# Substitutions in a minibinder against the gliding motility lipoprotein GldH

The target is the gliding motility lipoprotein GldH from Cytophagales.

Target sequence: MFFTTYARKITQFGLLLAITSLLSCDSNAVFKDHEDIDDGMWYVKNEPSFTFEITDISQPYNVYYLVRNSIGYPYYNLFVKRFLLNDKNKVVNEALNELILMDERTGKPMGDGLGDLFDHKIVALKNYRFPKAGKYSFKVRQYMRQDPLPGIMSMGVSVEPTVVKQ

Starting minibinder: SKKAVEDIFYALKAIQFKVSNAYFDTKDEYGEDGEDVIKVLSKLRKIPPIILKLLQILLKIMRKLQ

This is the structural model for those sequences.
Amino acid sequence: MFFTTYARKITQFGLLLAITSLLSCDSNAVFKDHEDIDDGMWYVKNEPSFTFEITDISQPYNVYYLVRNSIGYPYYNLFVKRFLLNDKNKVVNEALNELILMDERTGKPMGDGLGDLFDHKIVALKNYRFPKAGKYSFKVRQYMRQDPLPGIMSMGVSVEPTVVKQ
Amino acid sequence: SKKAVEDIFYALKAIQFKVSNAYFDTKDEYGEDGEDVIKVLSKLRKIPPIILKLLQILLKIMRKLQ
């Protein structure tokens, strides 16, 4: 009788832990946001900018581009220049990155099937250590040879600790 | 068949990328000296988007028939 009661509580606790683990695995980002690009026409002067706060500098972070393109986007790649600014608006990290959105040889989007919109999560900074706690801004400029650039529907960023805590 | 239309769509995307590469490579290599070639390539770049849009419409129609 008491043995059966403990077995049910252990089973219920295990189910609760499994459900909690599934919910916890959805996101560990300290910041995640995006900016819609009006009419899918991305002007070079339009530099999506995202401000976030870093409180724990004892661990590294991964910073990802979040890109949504339409199937009508006319290139297989997207060159972007990114800027990471500190709270004094000083650039502390910058780079030119090539983001691969479609297979150049086959014309197919990354993944299977044919849809209208495609989402990409592509690393911008891997295992990056912020030099100080505080506010930062992440800014992205399109660096394609077309202004405005058609077919990019949104640009965003996700800032995630490299080590996932329970 | 829908698969045949999808195959054409993807192949045309790949052609679109090749025409764009040729256009920009010509501009980088010859600049203003390649103006006549660049004019032809500029016209060629305008064709794939038109066909791709029609193929998207056709695919939507074929999906409704199923």
């Amino acid at each position: 009788m008491f043995f059966t009661t403990y077995a049910r509580k252990i089973t219920q606790f295990g189910l609760l832990l499994a459900i909690t683990s599934l919910l916890s695995c959805d996101s560990n980002a300290v910041f995640k946001d995006h900016e819609d690009i009006d009419d899918g026409m991305w002007y070079v002067k339009n530099e999506p900018s995202f401000t976030f706060e870093i409180t724990d500098i004892s661990q590294p972070y991964n910073v990802y581009y979040l890109v949504r393109n339409s199937i009508g986007y006319p290139y297989y790649n997207l060159f972007v220049k990114r800027f990471l600014l500190n709270d004094k608006n000083k650039v502390v990290n910058e780079a030119l990155n090539e983001l691969i959105l479609m297979d150049e040889r086959t014309g197919k989007p990354m993944g299977d099937g044919l849809g209208d919109l495609f989402d990409h999560k592509i690393v911008a900074l891997k295992n990056y250590r912020f030099p100080k706690a505080g506010k930062y801004s992440f800014k992205v400029r399109q660096y394609m040879r077309q202004d405005p650039l058609p077919g990019i529907m949104s640009m965003g960023v996700s800032v995630e600790p490299t080590v996932v805590k329970q | 068949s829908k698969k045949a239309v999808e195959d054409i769509f993807y192949a045309l995307k790949a052609i679109q990328f090749k025409v764009s590469n040729a256009y920009f490579d010509t501009k980088d290599e010859y600049g203003e000296d390649g103006e006549d070639v660049i004019k032809v390539l500029s016209k060629l770049r305008k064709i794939p988007p038109i066909i791709l849009k029609l193929l998207q419409i056709l695919l939507k129609i074929m999906r409704k028939l199923q």

All structures and outcomes here come from computational prediction rather than laboratory measurement.

## Round 1: P48→M

P48, in binder helix 2, has no stable contact with the target. In the prediction, P48→M seems to enhance affinity, and the variant becomes the current lead. Methionine makes no lasting contact either, and binder F9 loses its packing against target L114. The contacts do not explain the gain, though removing a proline may steady the helix.

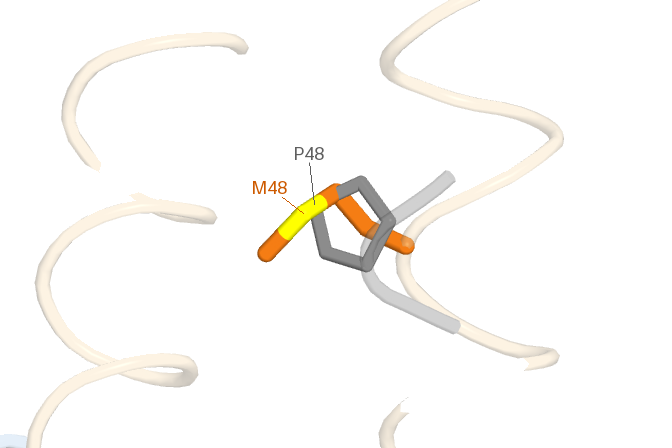
P48→M, with no target residue near enough to draw; in the close-ups, old side chains are gray, new ones orange and target residues blue. In every panel, a dashed line is a polar contact in that particular model; the discussion ignores those that don't recur across predictions.

## Round 2: F24→D

F24, in binder helix 1, rests against target Y75 and R145. Against the current lead, the F24→D variant wins on predicted affinity and is carried forward. Aspartate hydrogen-bonds to Y75 and still touches R145. Binder S20 gains a hydrogen bond to the target P74 backbone and binder D25 a salt bridge to R145, while binder R45 loses its bond to Y75. A carboxylate probably suits this polar, positively charged patch better than a phenyl ring.

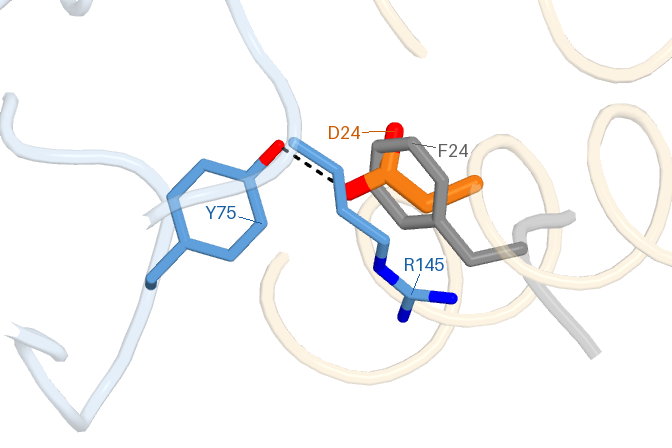
F24→D with target Y75 and R145.

## Round 3: T26→Y

Binder T26, in helix 1, does not consistently reach the target. The T26→Y variant shows no change in computed affinity and is not kept. Tyrosine finds no regular partner either, suggesting that this position lies outside the interface.

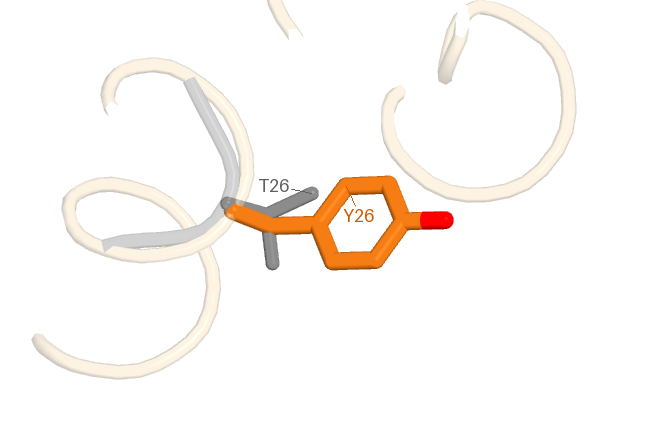
T26→Y, with no target residue close enough to show.

## Round 4: R45→K

Binder R45, in helix 2, now hydrogen-bonds to target Q146. With R45→K, the modelled complex stays about as strong as before, so arginine remains. Lysine makes the same bond, and either long, flexible donor appears sufficient.

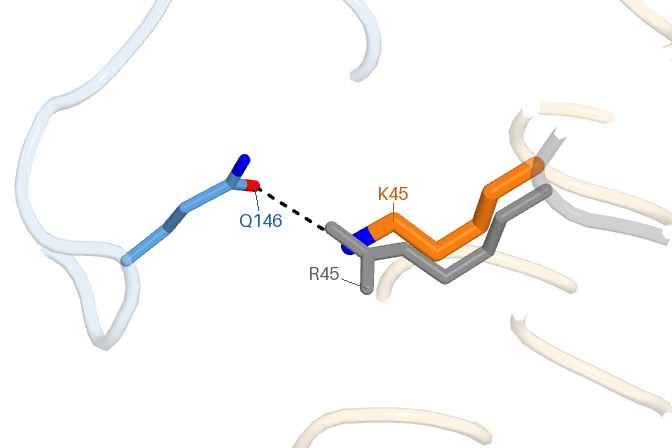
R45→K with target Q146.

## Round 5: F17→R

Binder F17, in helix 1, sits among target P74, Y75, Y76, M102, E104 and G107. Once F17→R is made, the predicted interaction is severely undermined. The variant cannot be placed reliably on the target. Although E104 offers an opposite charge, arginine probably cannot replace a flat, nonpolar ring among these largely hydrophobic neighbours.

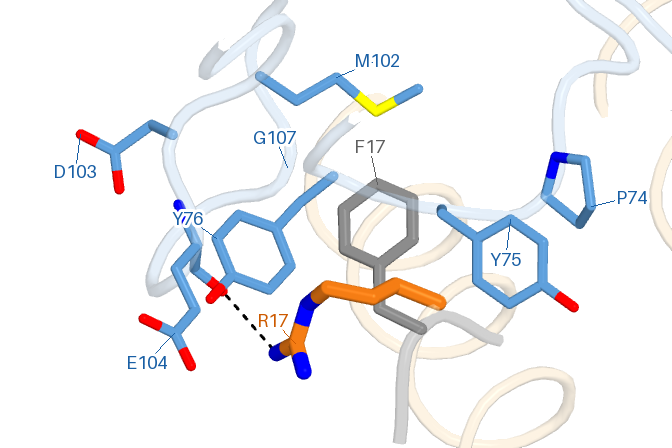
F17→R with target P74, Y75, Y76, M102, D103, E104 and G107.

## Round 6: S20→V

Binder S20, in helix 1, hydrogen-bonds to the backbone of target P74 and touches Y75. S20→V seems to leave predicted affinity intact, and the current lead stands. Valine lies against both residues, and this nonpolar contact may offset the lost hydrogen bond.

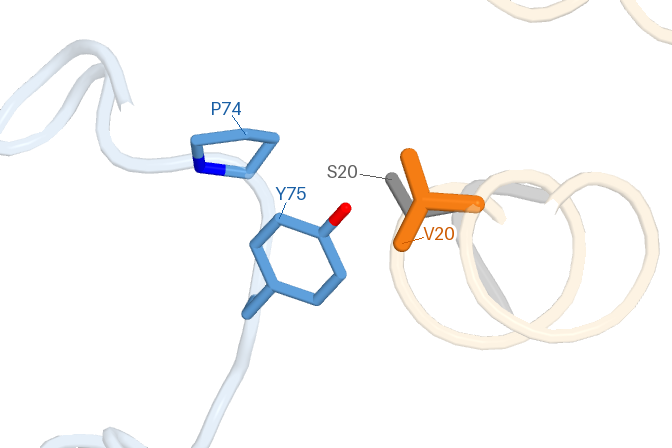
S20→V with target P74 and Y75.

## Round 7: N21→I

Binder N21, in helix 1, only grazes target Y75, Y76 and R145. The N21→I variant ties with the current lead on computed affinity and is set aside. Isoleucine settles against Y76, but binder Y10 loses contact with target G107 and P109, so gain and loss may cancel.

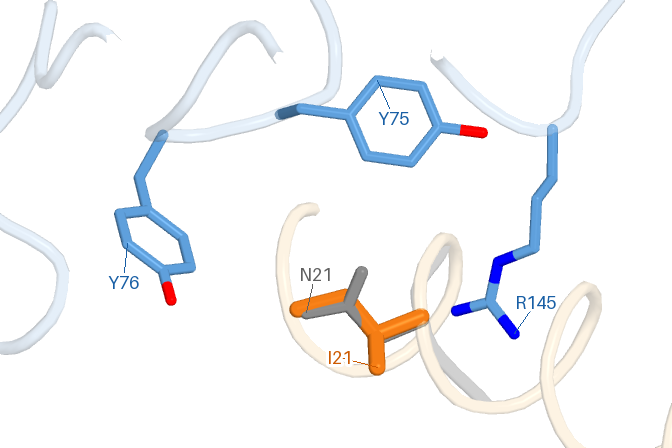
N21→I with target Y75, Y76 and R145.

## Round 8: D28→E

Binder D28, in helix 1, forms a salt bridge with target R145. For D28→E, the prediction is essentially no change in affinity, and aspartate stays. Glutamate preserves the bridge, presumably because the flexible arginine accommodates either length of acid.

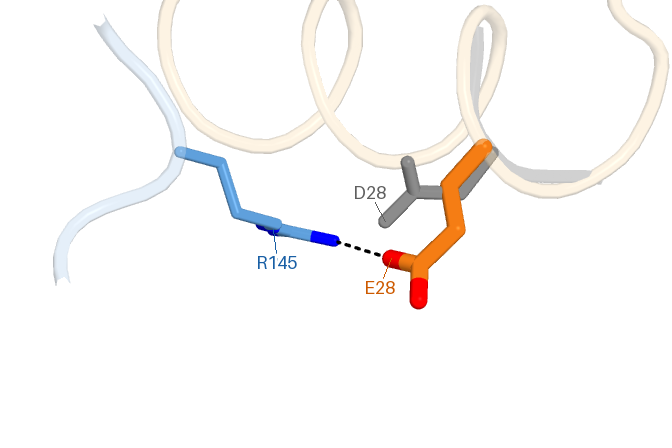
D28→E with target R145.

## Round 9: K13→P

Binder K13, in helix 1, hydrogen-bonds to the backbone of target I71 and Y73 and lies against M102 and G107. Owing to K13→P, the modelled complex weakens sharply. No dependable binding arrangement emerges. Proline lacks the amine that reaches the target backbone and may also distort the helix; this round cannot separate the two effects.

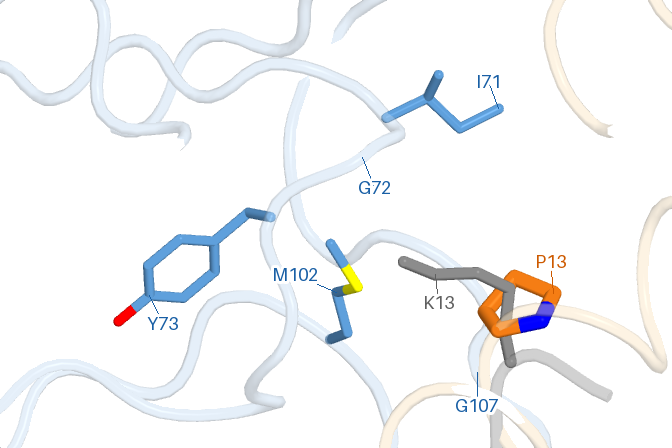
K13→P with target I71, G72, Y73, M102 and G107.

## Round 10: Y10→L

Binder Y10, in helix 1, lies across the target loop at G107, K108 and P109. Once Y10→L is made, the interaction is predicted to be much weaker. The binder's position becomes uncertain. Leucine is hydrophobic but smaller, and probably cannot cover the loop as a flat ring does.

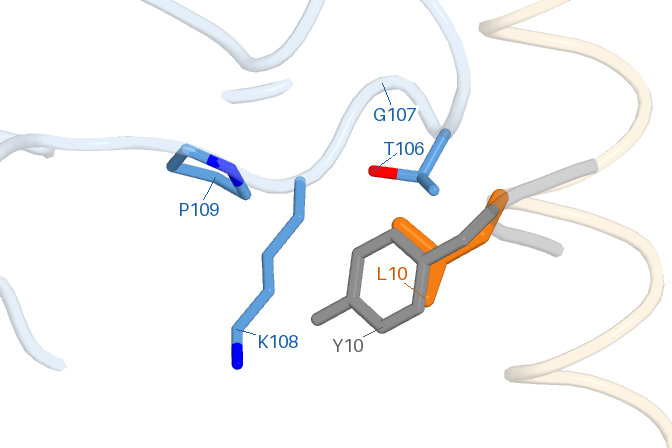
Y10→L with target T106, G107, K108 and P109.

## Round 11: Y10→K

The same tyrosine, resting on target G107 through P109, is exchanged for lysine. Y10→K seems to diminish predicted affinity greatly. Again the binder has no trustworthy placement. Repulsion from target K108 could contribute, but since neutral leucine also fares badly, loss of the tyrosine ring is the simpler explanation.

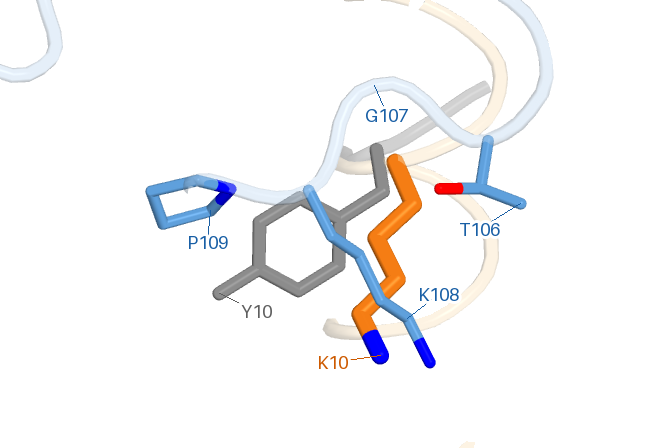
Y10→K, overlaid on the earlier design's pose, with target T106, G107, K108 and P109.

## Round 12: S20→I

Binder S20 still bonds to the target P74 backbone and touches Y75. Against the current lead, the S20→I variant loses heavily on predicted affinity. Isoleucine contacts both residues, and binder N21 gains a hydrogen bond to target E104. However, three binder–target contacts disappear: F17 with G107, the D24 bond to Y75, and the D25 bridge to R145. Because valine is tolerated, the likely cause is extra bulk displacing the helix.

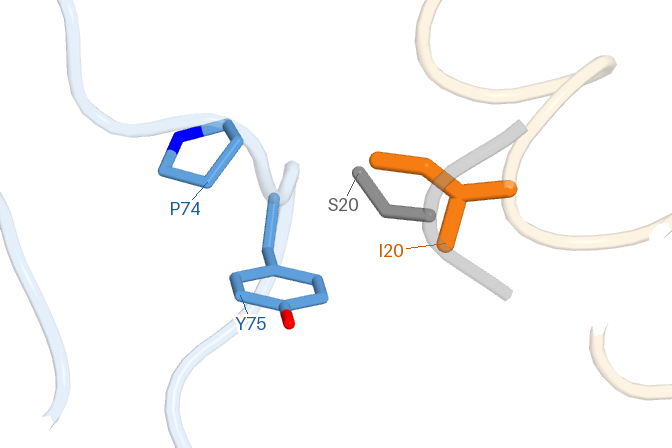
S20→I with target P74 and Y75.

## Round 13: R45→H

Binder R45 reaches from helix 2 to hydrogen-bond with target Q146. The R45→H variant shows a loss in computed affinity. Histidine leans on target P74 instead, and binder Y10 loses contact with target G107. Unlike lysine, histidine may be too short to reach Q146.

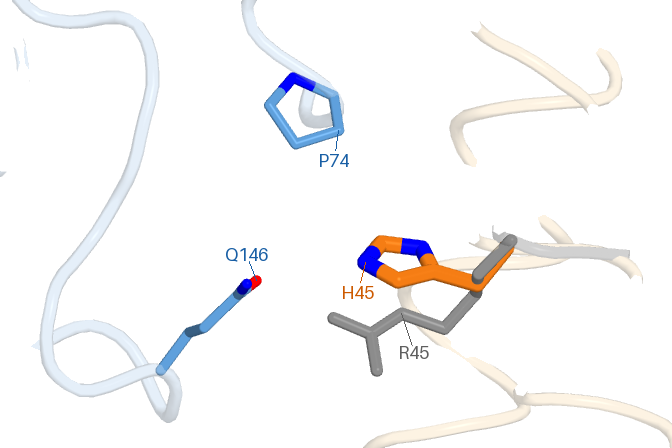
R45→H with target P74 and Q146.

## Round 14: N21→D

Binder N21 makes only glancing contact with target Y75, Y76 and R145. Owing to N21→D, the predicted complex weakens markedly. Aspartate brings a negative charge close to target E104. Since similarly sized asparagine and nonpolar isoleucine both fit, repulsion is the probable cause.

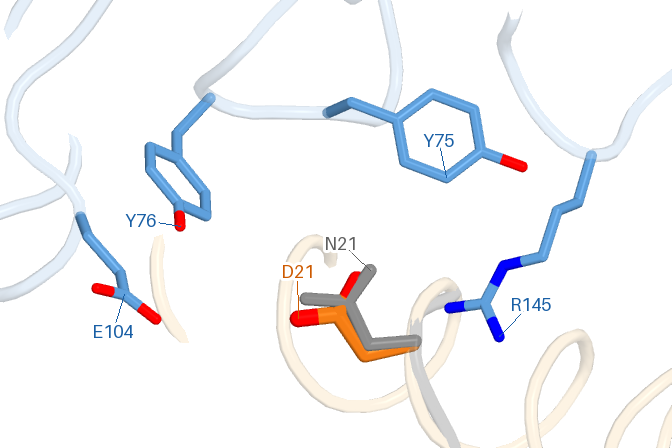
N21→D with target Y75, Y76, E104 and R145.

## Round 15: D24→I

Binder D24 hydrogen-bonds to target Y75 and touches R145. Once D24→I is made, the modelled interaction is strongly undermined. Isoleucine still touches R145 but cannot bond to Y75, and binder K13 loses contact with target M102. Phenylalanine also trails aspartate here, suggesting a preference for a small, charged hydrogen-bond acceptor.

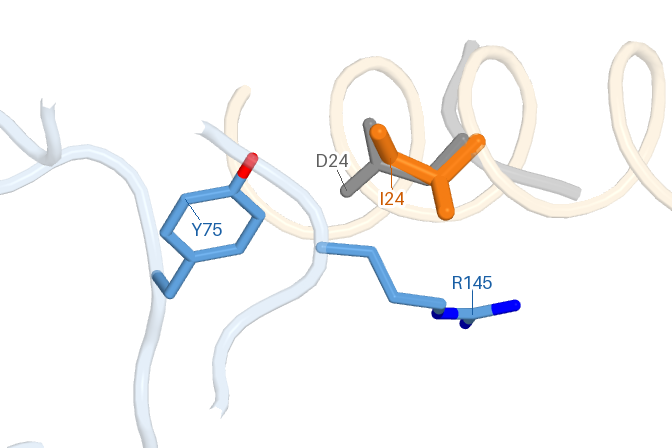
D24→I with target Y75 and R145.

## Round 16: D25→W

Binder D25, in helix 1, forms a salt bridge with target R145. D25→W seems to diminish affinity in the prediction. Tryptophan finds no lasting contact, and a new bridge between binder K60 and target D116 apparently fails to make up for the one lost.

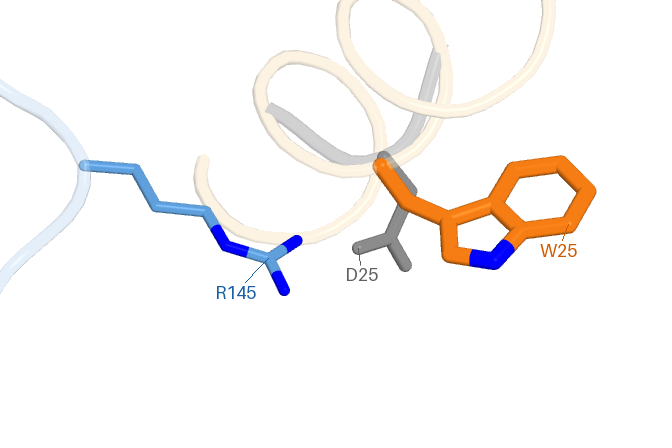
D25→W with target R145.

## What the predictions favor

The best design carries P48→M + F24→D. It has a confidently modelled interface and is predicted to bind far better than the starting design.

Final minibinder: SKKAVEDIFYALKAIQFKVSNAYDDTKDEYGEDGEDVIKVLSKLRKIMPIILKLLQILLKIMRKLQ

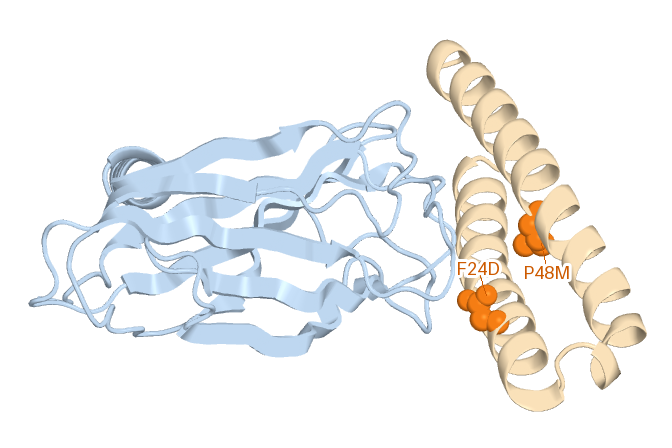
The whole final complex, with the target pale blue, the binder pale orange and the side chains that differ from the start as orange spheres.

Binder helix 1 carries most of the interface. The predictions favor aromatic rings at binder position 10, over target G107–P109, and at 17, among target P74–Y76 and M102, with lysine at 13 reaching the target backbone. They favor aspartate at 24, bonded to target Y75, and acids at 25 and 28 facing target R145, with glutamate equally acceptable at 28. Position 20 suits serine or valine, and 21 a neutral side chain. In helix 2, they favor arginine or lysine at 45, reaching target Q146, and methionine over proline at 48. Binder F9, Q16 and Q56 also contact the target but remain untested.

The substitutions predicted to cost most are loss of either ring, proline at 13, isoleucine at 20 or 24, and a negative charge at 21 beside target E104. Histidine at 45 and tryptophan at 25 are also disfavored, though less severely.